The target is the translationally-controlled tumor protein homolog from Aspergillus.

Target sequence: MIIYKDIISGDEVLSDTYNIKTVDGVLYECDCRKYLKKTNEDFELEGANPSAEGGDDEGGAEGGEVMVHDIEDQFRLVWLKAEDGAKPPKDAFKGHLKTYMKKVLKALQDKGAPDETINEFKKGAPAAVNKILKNYDNYDVLMGESMDGDAMHILIDFREDGVTPYATLWKHGLEEMKV

Starting minibinder: MSARQQERRRRRQERYRRVQARFEEFKVEFEALRRVVAAGGSKEERGALQIMQIIYERFEEQLRRLAQ

Co-folded model of the target and the binder:
């Protein structure tokens, strides 16, 4: 099993249990599933394991369910949304993406990545950036568990069928960890 | 619930409260920074602080959930 880690934050954000497609040489796309999750699931596990610091009384848990994406739940991804529900304005996201591209390139160079890999990123990234920015209104934005603002912003949209969600990640912003 | 369990819960909640108090102090200073940058900062600096504010709001929200 391969876990994909963000090369900037070290957060785990993807695995080979997903059907990953390479797009434009520089993006990974994978279809997601949505399912209902109990809102007190961690509390129930905590109550069954006495090693957890369960400060709450037993039986105080809420009974409810939320819809989550499988990738979101598995990797504890965090929605990049303000309290009013707004994602970053397009100009702010563009500024982040410009800086992120520089950090990815530097990370590849510092790790001694093959020239072929570095050239692949440099050649494909400009067109991918333009496509993402053009379609920015359609995306929801997630970040890794550490909430590192310099790391990858993961994008969620729907396929043309309007019902299948998919995630977009930067191929060169990930490193593989065999587990 | 035993008296020992009540004391552990109280100590844990106290530590969360101290972290939350530091967050309130941080928010005051961050708001002041945003005002300075809004008056004289670059477009890129303003955008970065907008994203940073969203990020710390998510962190604070998660902290509140754990503190309950």
């Amino acid at each position: 099993m391969i876990i994909y880690k963000d090369i900037i934050s070290g957060d785990e954000v993807l695995s080979d249990t997903y059907n990953i497609k390479t797009v434009d040489g520089v993006l990974y796309e994978c279809d997601c599933r949505k399912y209902l999750k109990k809102t007190n699931e961690d509390f129930e596990l905590e109550g069954a394991n006495p090693s957890a610091e369960g400060g709450d009384d037993e039986g105080g848990a809420e009974g409810g369910e939320v819809m989550v994406h499988d990738i979101e739940d598995q990797f504890r991804l965090v929605w990049l949304k303000a309290e009013d529900g707004a994602k970053p304005p397009k100009d702010a996201f563009k500024g982040h993406l410009k800086t992120y591209m520089k950090k990815v390139l530097k990370a590849l160079q510092d790790k001694g990545a093959p020239d072929e890999t570095i050239n692949e990123f440099k050649k494909g990234a400009p067109a991918a950036v333009n496509k993402i920015l053009k379609n920015y209104d359609n995306y929801d934005v997630l970040m890794g568990e550490s909430m590192d603002g310099d790391a990858m912003h993961i994008l969620i949209d729907f396929r043309e069928d309007g019902v299948t969600p998919y995630a977009t990640l930067w191929k060169h912003g990930l490193e593989e960890m065999k587990v | 619930m035993s008296a020992r369990q009540q004391e552990r819960r109280r100590r844990r909640q106290e530590r969360y409260r101290r972290v939350q108090a530091r967050f309130e102090e941080f928010k005051v200073e961050f708001e002041a920074l945003r005002r300075v940058v809004a008056a004289g900062g670059s477009k890129e600096e303003r955008g970065a602080l907008q994203i940073m504010q969203i990020i710390y709001e998510r962190f604070e929200e998660q902290l509140r959930r754990l503190a309950q």

Every structure here is computed, and every effect comes from how a model rates the predicted interface, with nothing measured.

The first variant puts R12N+R58L into the starting design, our initial template. Binder Arg12, on helix 1, has no stable partner, while Arg58, on helix 2, rests against target Val78 and Met143 and hydrogen-bonds to the Lys81 backbone. The pair is predicted to weaken binding sharply, leaving no reliable pose. A leucine side chain cannot make that hydrogen bond, a plausible cause, though R12N may contribute.

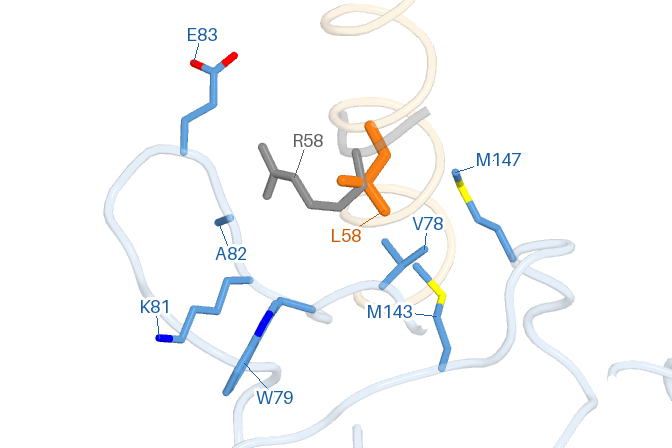
R58L laid onto the template's pose, with the old side chain gray, the new one orange, and target residues including Val78, Lys81 and Met143 blue. Dashes in these pictures mark polar contacts in a single prediction; some don't hold up in repeat predictions, and the text doesn't count them.

G47A+F59M changes two helix 2 residues: Gly47, which grazes target Ala92, and Phe59, which lies on target Met147. Predicted binding strengthens greatly, and this becomes the template. In a shifted pose, Ala47 sits against Ala92 and Met59 keeps Met147, while binder Arg22 reaches target Ser146 and binder Ile55 leaves target Leu80. Alanine probably fills a small gap and steadies the helix, but its share cannot be separated from the methionine's.

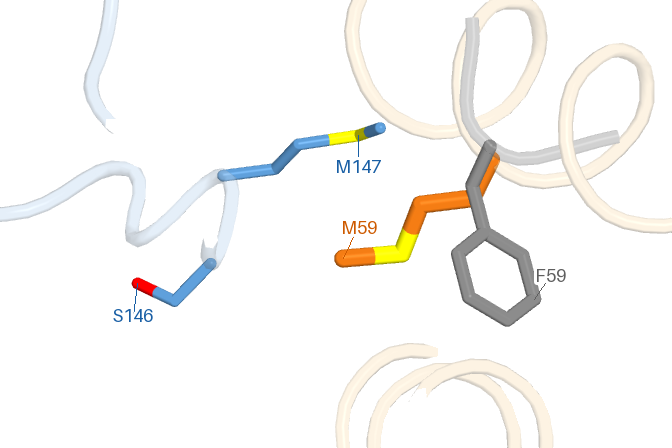
F59M beside target Ser146 and Met147.

Next, E44R+M59F restores the phenylalanine and reverses the charge of binder Glu44, a helix 2 residue that only brushes target Lys98. This is predicted to strengthen binding, and both mutations are carried forward. Arg44 hydrogen-bonds to target Thr99, Phe59 stays on Met147, and binder Ile55 regains Leu80. The new hydrogen bond may outweigh repulsion from nearby target Lys102, and methionine at position 59 appears dispensable.

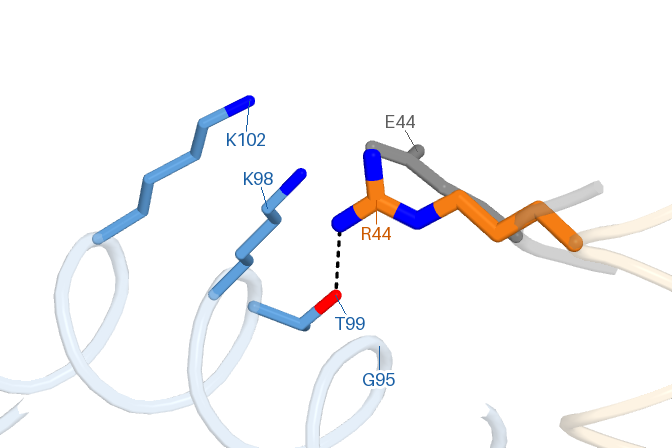
E44R with target Gly95, Lys98, Thr99 and Lys102.

R22W+E60Q replaces Arg22, the helix 1 contact with target Ser146, and Glu60, which has no lasting contact from helix 2. Modelled binding is much weaker, and the binder cannot be placed with confidence. Either the bulky indole or the lost negative charge could be responsible; the contacts do not distinguish them.

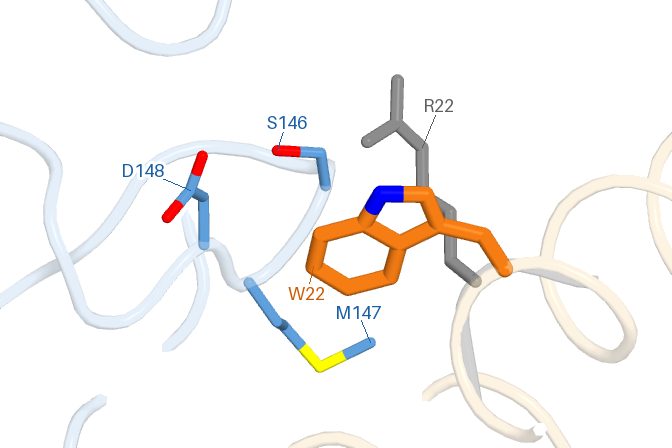
R22W overlaid on the template's pose, near target Ser146, Met147 and Asp148.

In E57L+L66F, both sites are on helix 2. Leu66 has no regular partner, whereas Glu57 leans on target Glu83 and hydrogen-bonds to its backbone despite their shared charge. The prediction is a severe weakening of binding, with no settled pose. Leucine removes the repulsion but also the hydrogen bond, which may matter more.

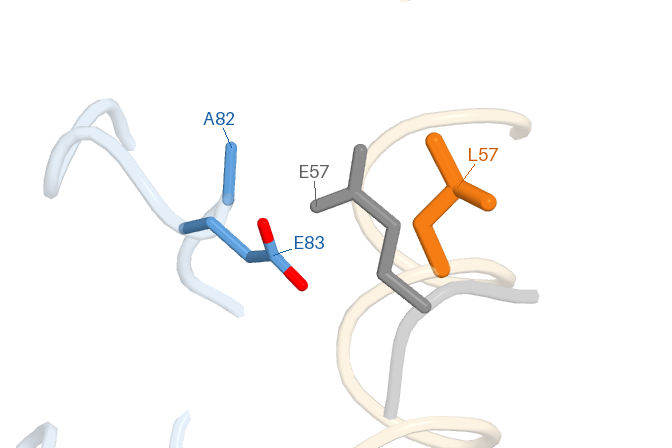
E57L superposed on the template's pose beside target Ala82 and Glu83.

I54Q+E57Q gives that same glutamate an amide and also changes binder Ile54, which nestles among target Leu80, Lys81, Ala82 and Pro88. Binding is expected to weaken greatly, and no convincing complex forms. A polar amide is probably a poor substitute for isoleucine against leucine and proline, although the Glu57 mutation could also account for the loss.

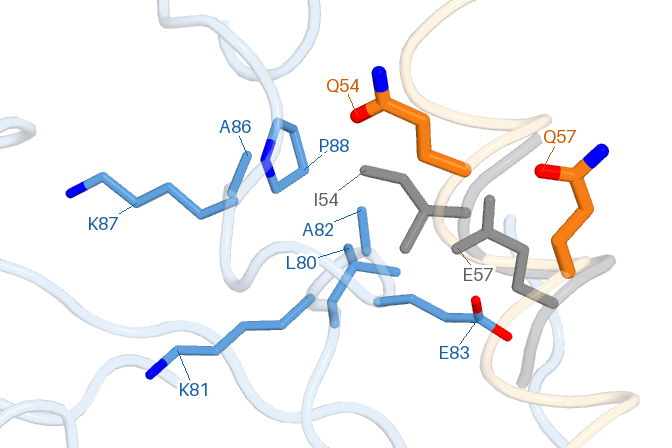
I54Q+E57Q laid onto the template's pose, with target Leu80, Lys81, Ala82, Glu83 and Pro88.

A47G+Q50I removes the binder methyl group resting on target Ala92 and replaces Gln50, which skims target Pro89 and Ala92 one helical turn along. Together they weaken predicted binding drastically and leave the pose uncertain. This fits a useful role for Ala47, but a branched hydrophobe at position 50 may carry its own cost.

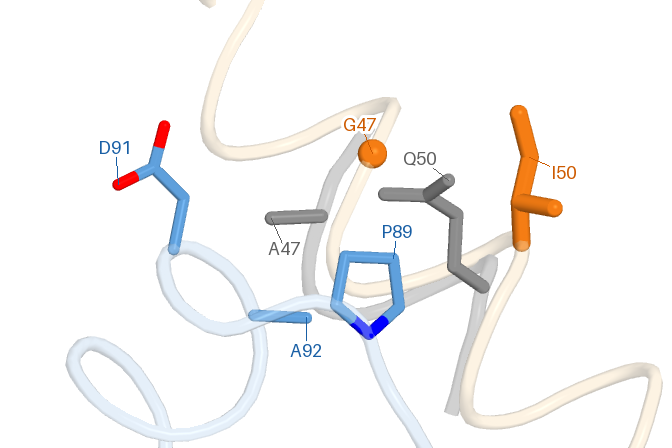
A47G+Q50I overlaid on the template's pose near target Pro89, Asp91 and Ala92.

R22Y+Q53K puts an aromatic ring where binder Arg22 meets target Ser146, and a positive charge at Gln53, a helix 2 residue with no consistent contact. Computed binding comes out far weaker, without a dependable pose. Losing the Ser146 contact might matter, but so modest an interaction hardly explains the size of the drop.

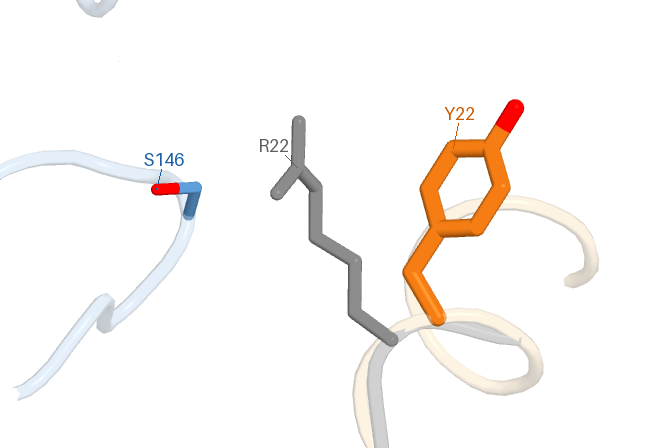
R22Y superposed on the template's pose next to target Ser146.

I51L+E57V alters binder Ile51, which fits against target Pro88, Ala92 and His153, together with Glu57, the partner of target Glu83. The combination is predicted to weaken binding heavily, and the binder's position is unresolved. Leucine stays hydrophobic but branches differently, while valine cannot form the side-chain hydrogen bond. The earlier Glu57 variants cast suspicion on valine without clearing leucine.

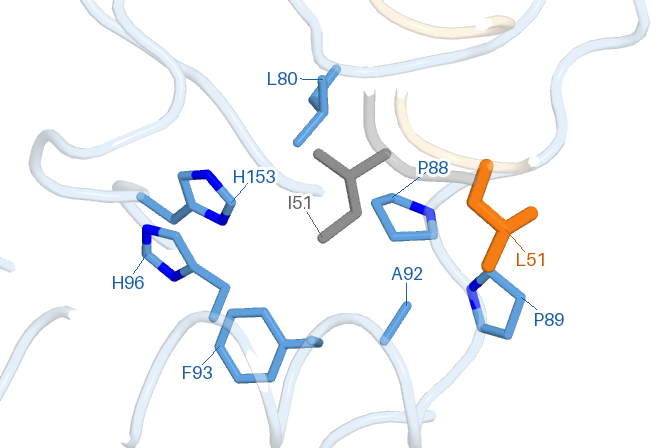
I51L laid onto the template's pose among target Leu80, Pro88, Ala92 and His153.

R12F+R58N revisits the first pair of sites. In this template binder Arg12 touches target Leu45, and Arg58 still contacts target Val78, Met143 and the Lys81 backbone. Predicted binding again weakens steeply, with no trustworthy pose. Asparagine can hydrogen-bond but may be too short to reach Lys81; both variants also remove Arg12, so that explanation remains open too.

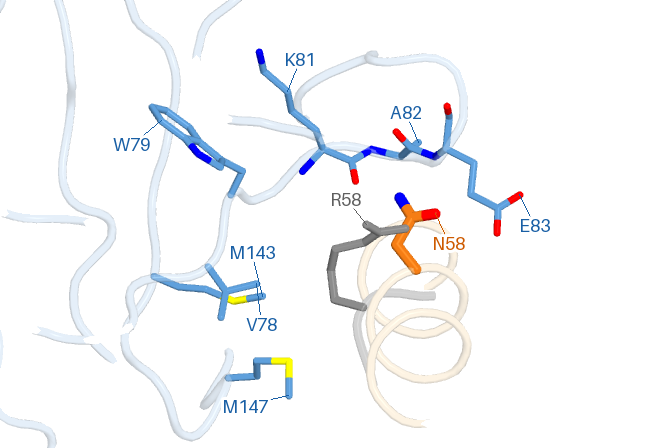
R58N overlaid on the template's pose, with target Val78, Lys81 and Met143.

I51V+R65A trims two helix 2 side chains: Ile51, against target Pro88, Ala92 and His153, and Arg65, against target Pro50. Predicted binding is essentially unchanged, so the template stays. The pose shifts, Val51 settles on target Leu80 and Pro88, binder Ile54 loses Pro88, and Ala65 has no stable contact. The interface seems able to adjust around a smaller β-branched residue and to do without Pro50.

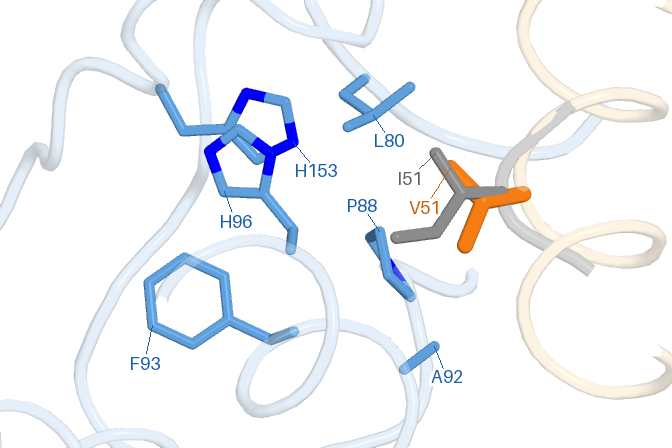
I51V with target Leu80, Pro88, Ala92 and His153.

I54V+Q62R applies the same trim to binder Ile54, which spans target Leu80 to Ala82 and Pro88, and adds a charge at Gln62, in glancing contact with target Glu145 and Met147. Here binding is predicted to be far weaker, and no clear pose emerges. Position 54 may need isoleucine's full bulk, or the long arginine may fit poorly at 62.

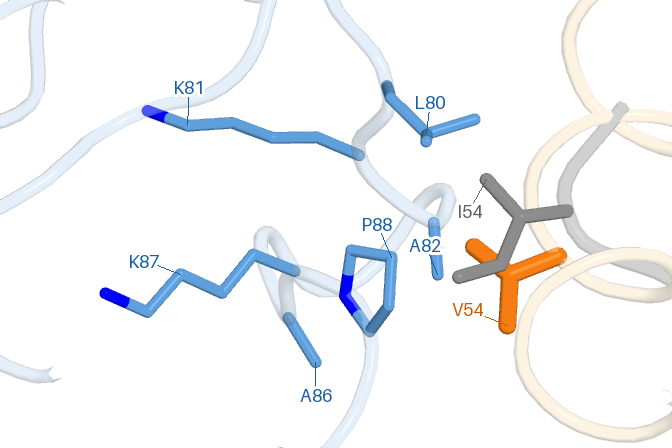
I54V superposed on the template's pose among target Leu80, Lys81, Ala82 and Pro88.

R22W+E29K changes two helix 1 residues: Arg22, lying on target Ser146, and Glu29, which has no steady partner. The result is stronger predicted binding and a new template. As the pose shifts, Trp22 covers target Glu145 and Ser146, and Lys29 forms a salt bridge with target Asp150. Binder Arg18 also pairs with Glu145, and binder Ile51 gains Leu80. The charge reversal probably suits this acidic loop. Since tryptophan is accommodated here, the R22W+E60Q loss may have come from E60Q, or Trp22 may depend on Lys29.

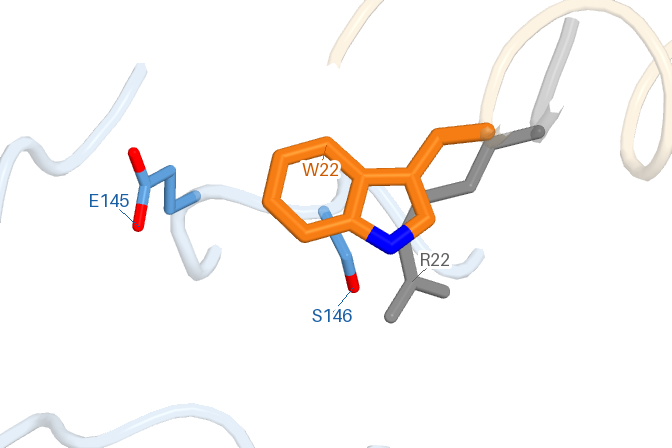
R22W beside target Glu145 and Ser146.

E57H+F59I replaces binder Glu57, hydrogen-bonded to the target Glu83 backbone, and Phe59, on target Met147. Modelled binding weakens greatly. His57 touches target Ala82 and Glu83 without the hydrogen bond, while Ile59 keeps Met147. Binder Arg58 moves its backbone bond from target Lys81 to Trp79 and picks up Met143, and Ile51 loses Leu80. Disturbed hydrogen bonding along this loop is a likely cause, though losing the aromatic ring may add to it.

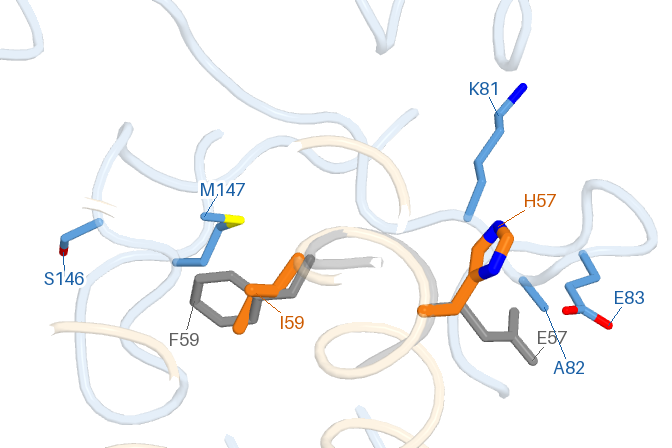
E57H+F59I with target Lys81, Ala82, Glu83, Ser146 and Met147.

R11A+R58Q removes binder Arg11, salt-bridged from helix 1 to target Glu44, and shortens Arg58, which holds target Val78 and the Lys81 backbone. Predicted binding stays about level, and neither mutation is kept. Gln58 preserves both contacts. Ala11 loses the salt bridge, but in the shifted pose binder Arg8 meets target Asp42 and binder Gln62 meets Met147, perhaps compensating. Glutamine seems to combine the reach that asparagine lacks with the hydrogen bonding that leucine lacks, though those were tried on earlier templates.

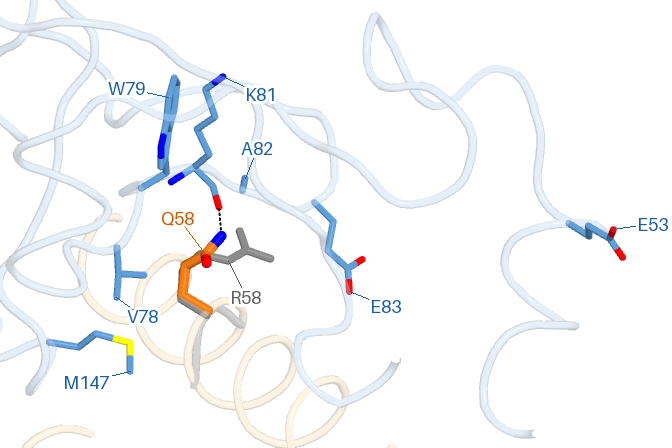
R58Q with target Val78, Trp79, Lys81 and Met147.

The best design is therefore the start with R22W+E29K+E44R+G47A, which has a confidently modelled interface and is predicted to bind far more strongly.

Final sequence: MSARQQERRRRRQERYRRVQAWFEEFKVKFEALRRVVAAGGSKRERAALQIMQIIYERFEEQLRRLAQ

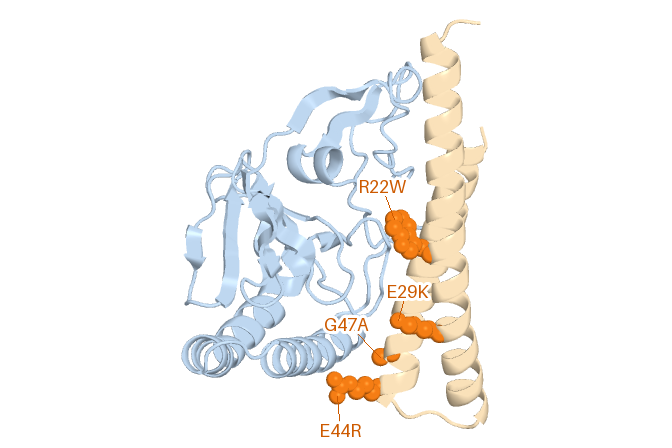
The whole final complex, with the target pale blue, the binder pale orange and the side chains that differ from the start as orange spheres.

Against this target, the predictions favor a hydrophobic strip on binder helix 2: a small alanine at 47 against target Ala92, isoleucine or valine at 51 and isoleucine at 54 around target Leu80 and Pro88, and Ile55 and Phe59 on target Met143 and Met147. Beside the strip, they favor side chains that hydrogen-bond to the target's loop backbone, with glutamate at 57 for Glu83 and arginine or glutamine at 58 for Lys81. At the strip's other end, binder Arg44 reaches target Thr99.

On helix 1, the favored design offers Arg15, Arg18 and Lys29 to target Glu145 and Asp150, with Trp22 lying over that loop. The changes to avoid appear to be replacing binder Glu57, making position 54 smaller or polar, returning 47 to glycine, and putting a short or nonpolar side chain at 58. Because the mutations came in pairs, each of these preferences remains an inference.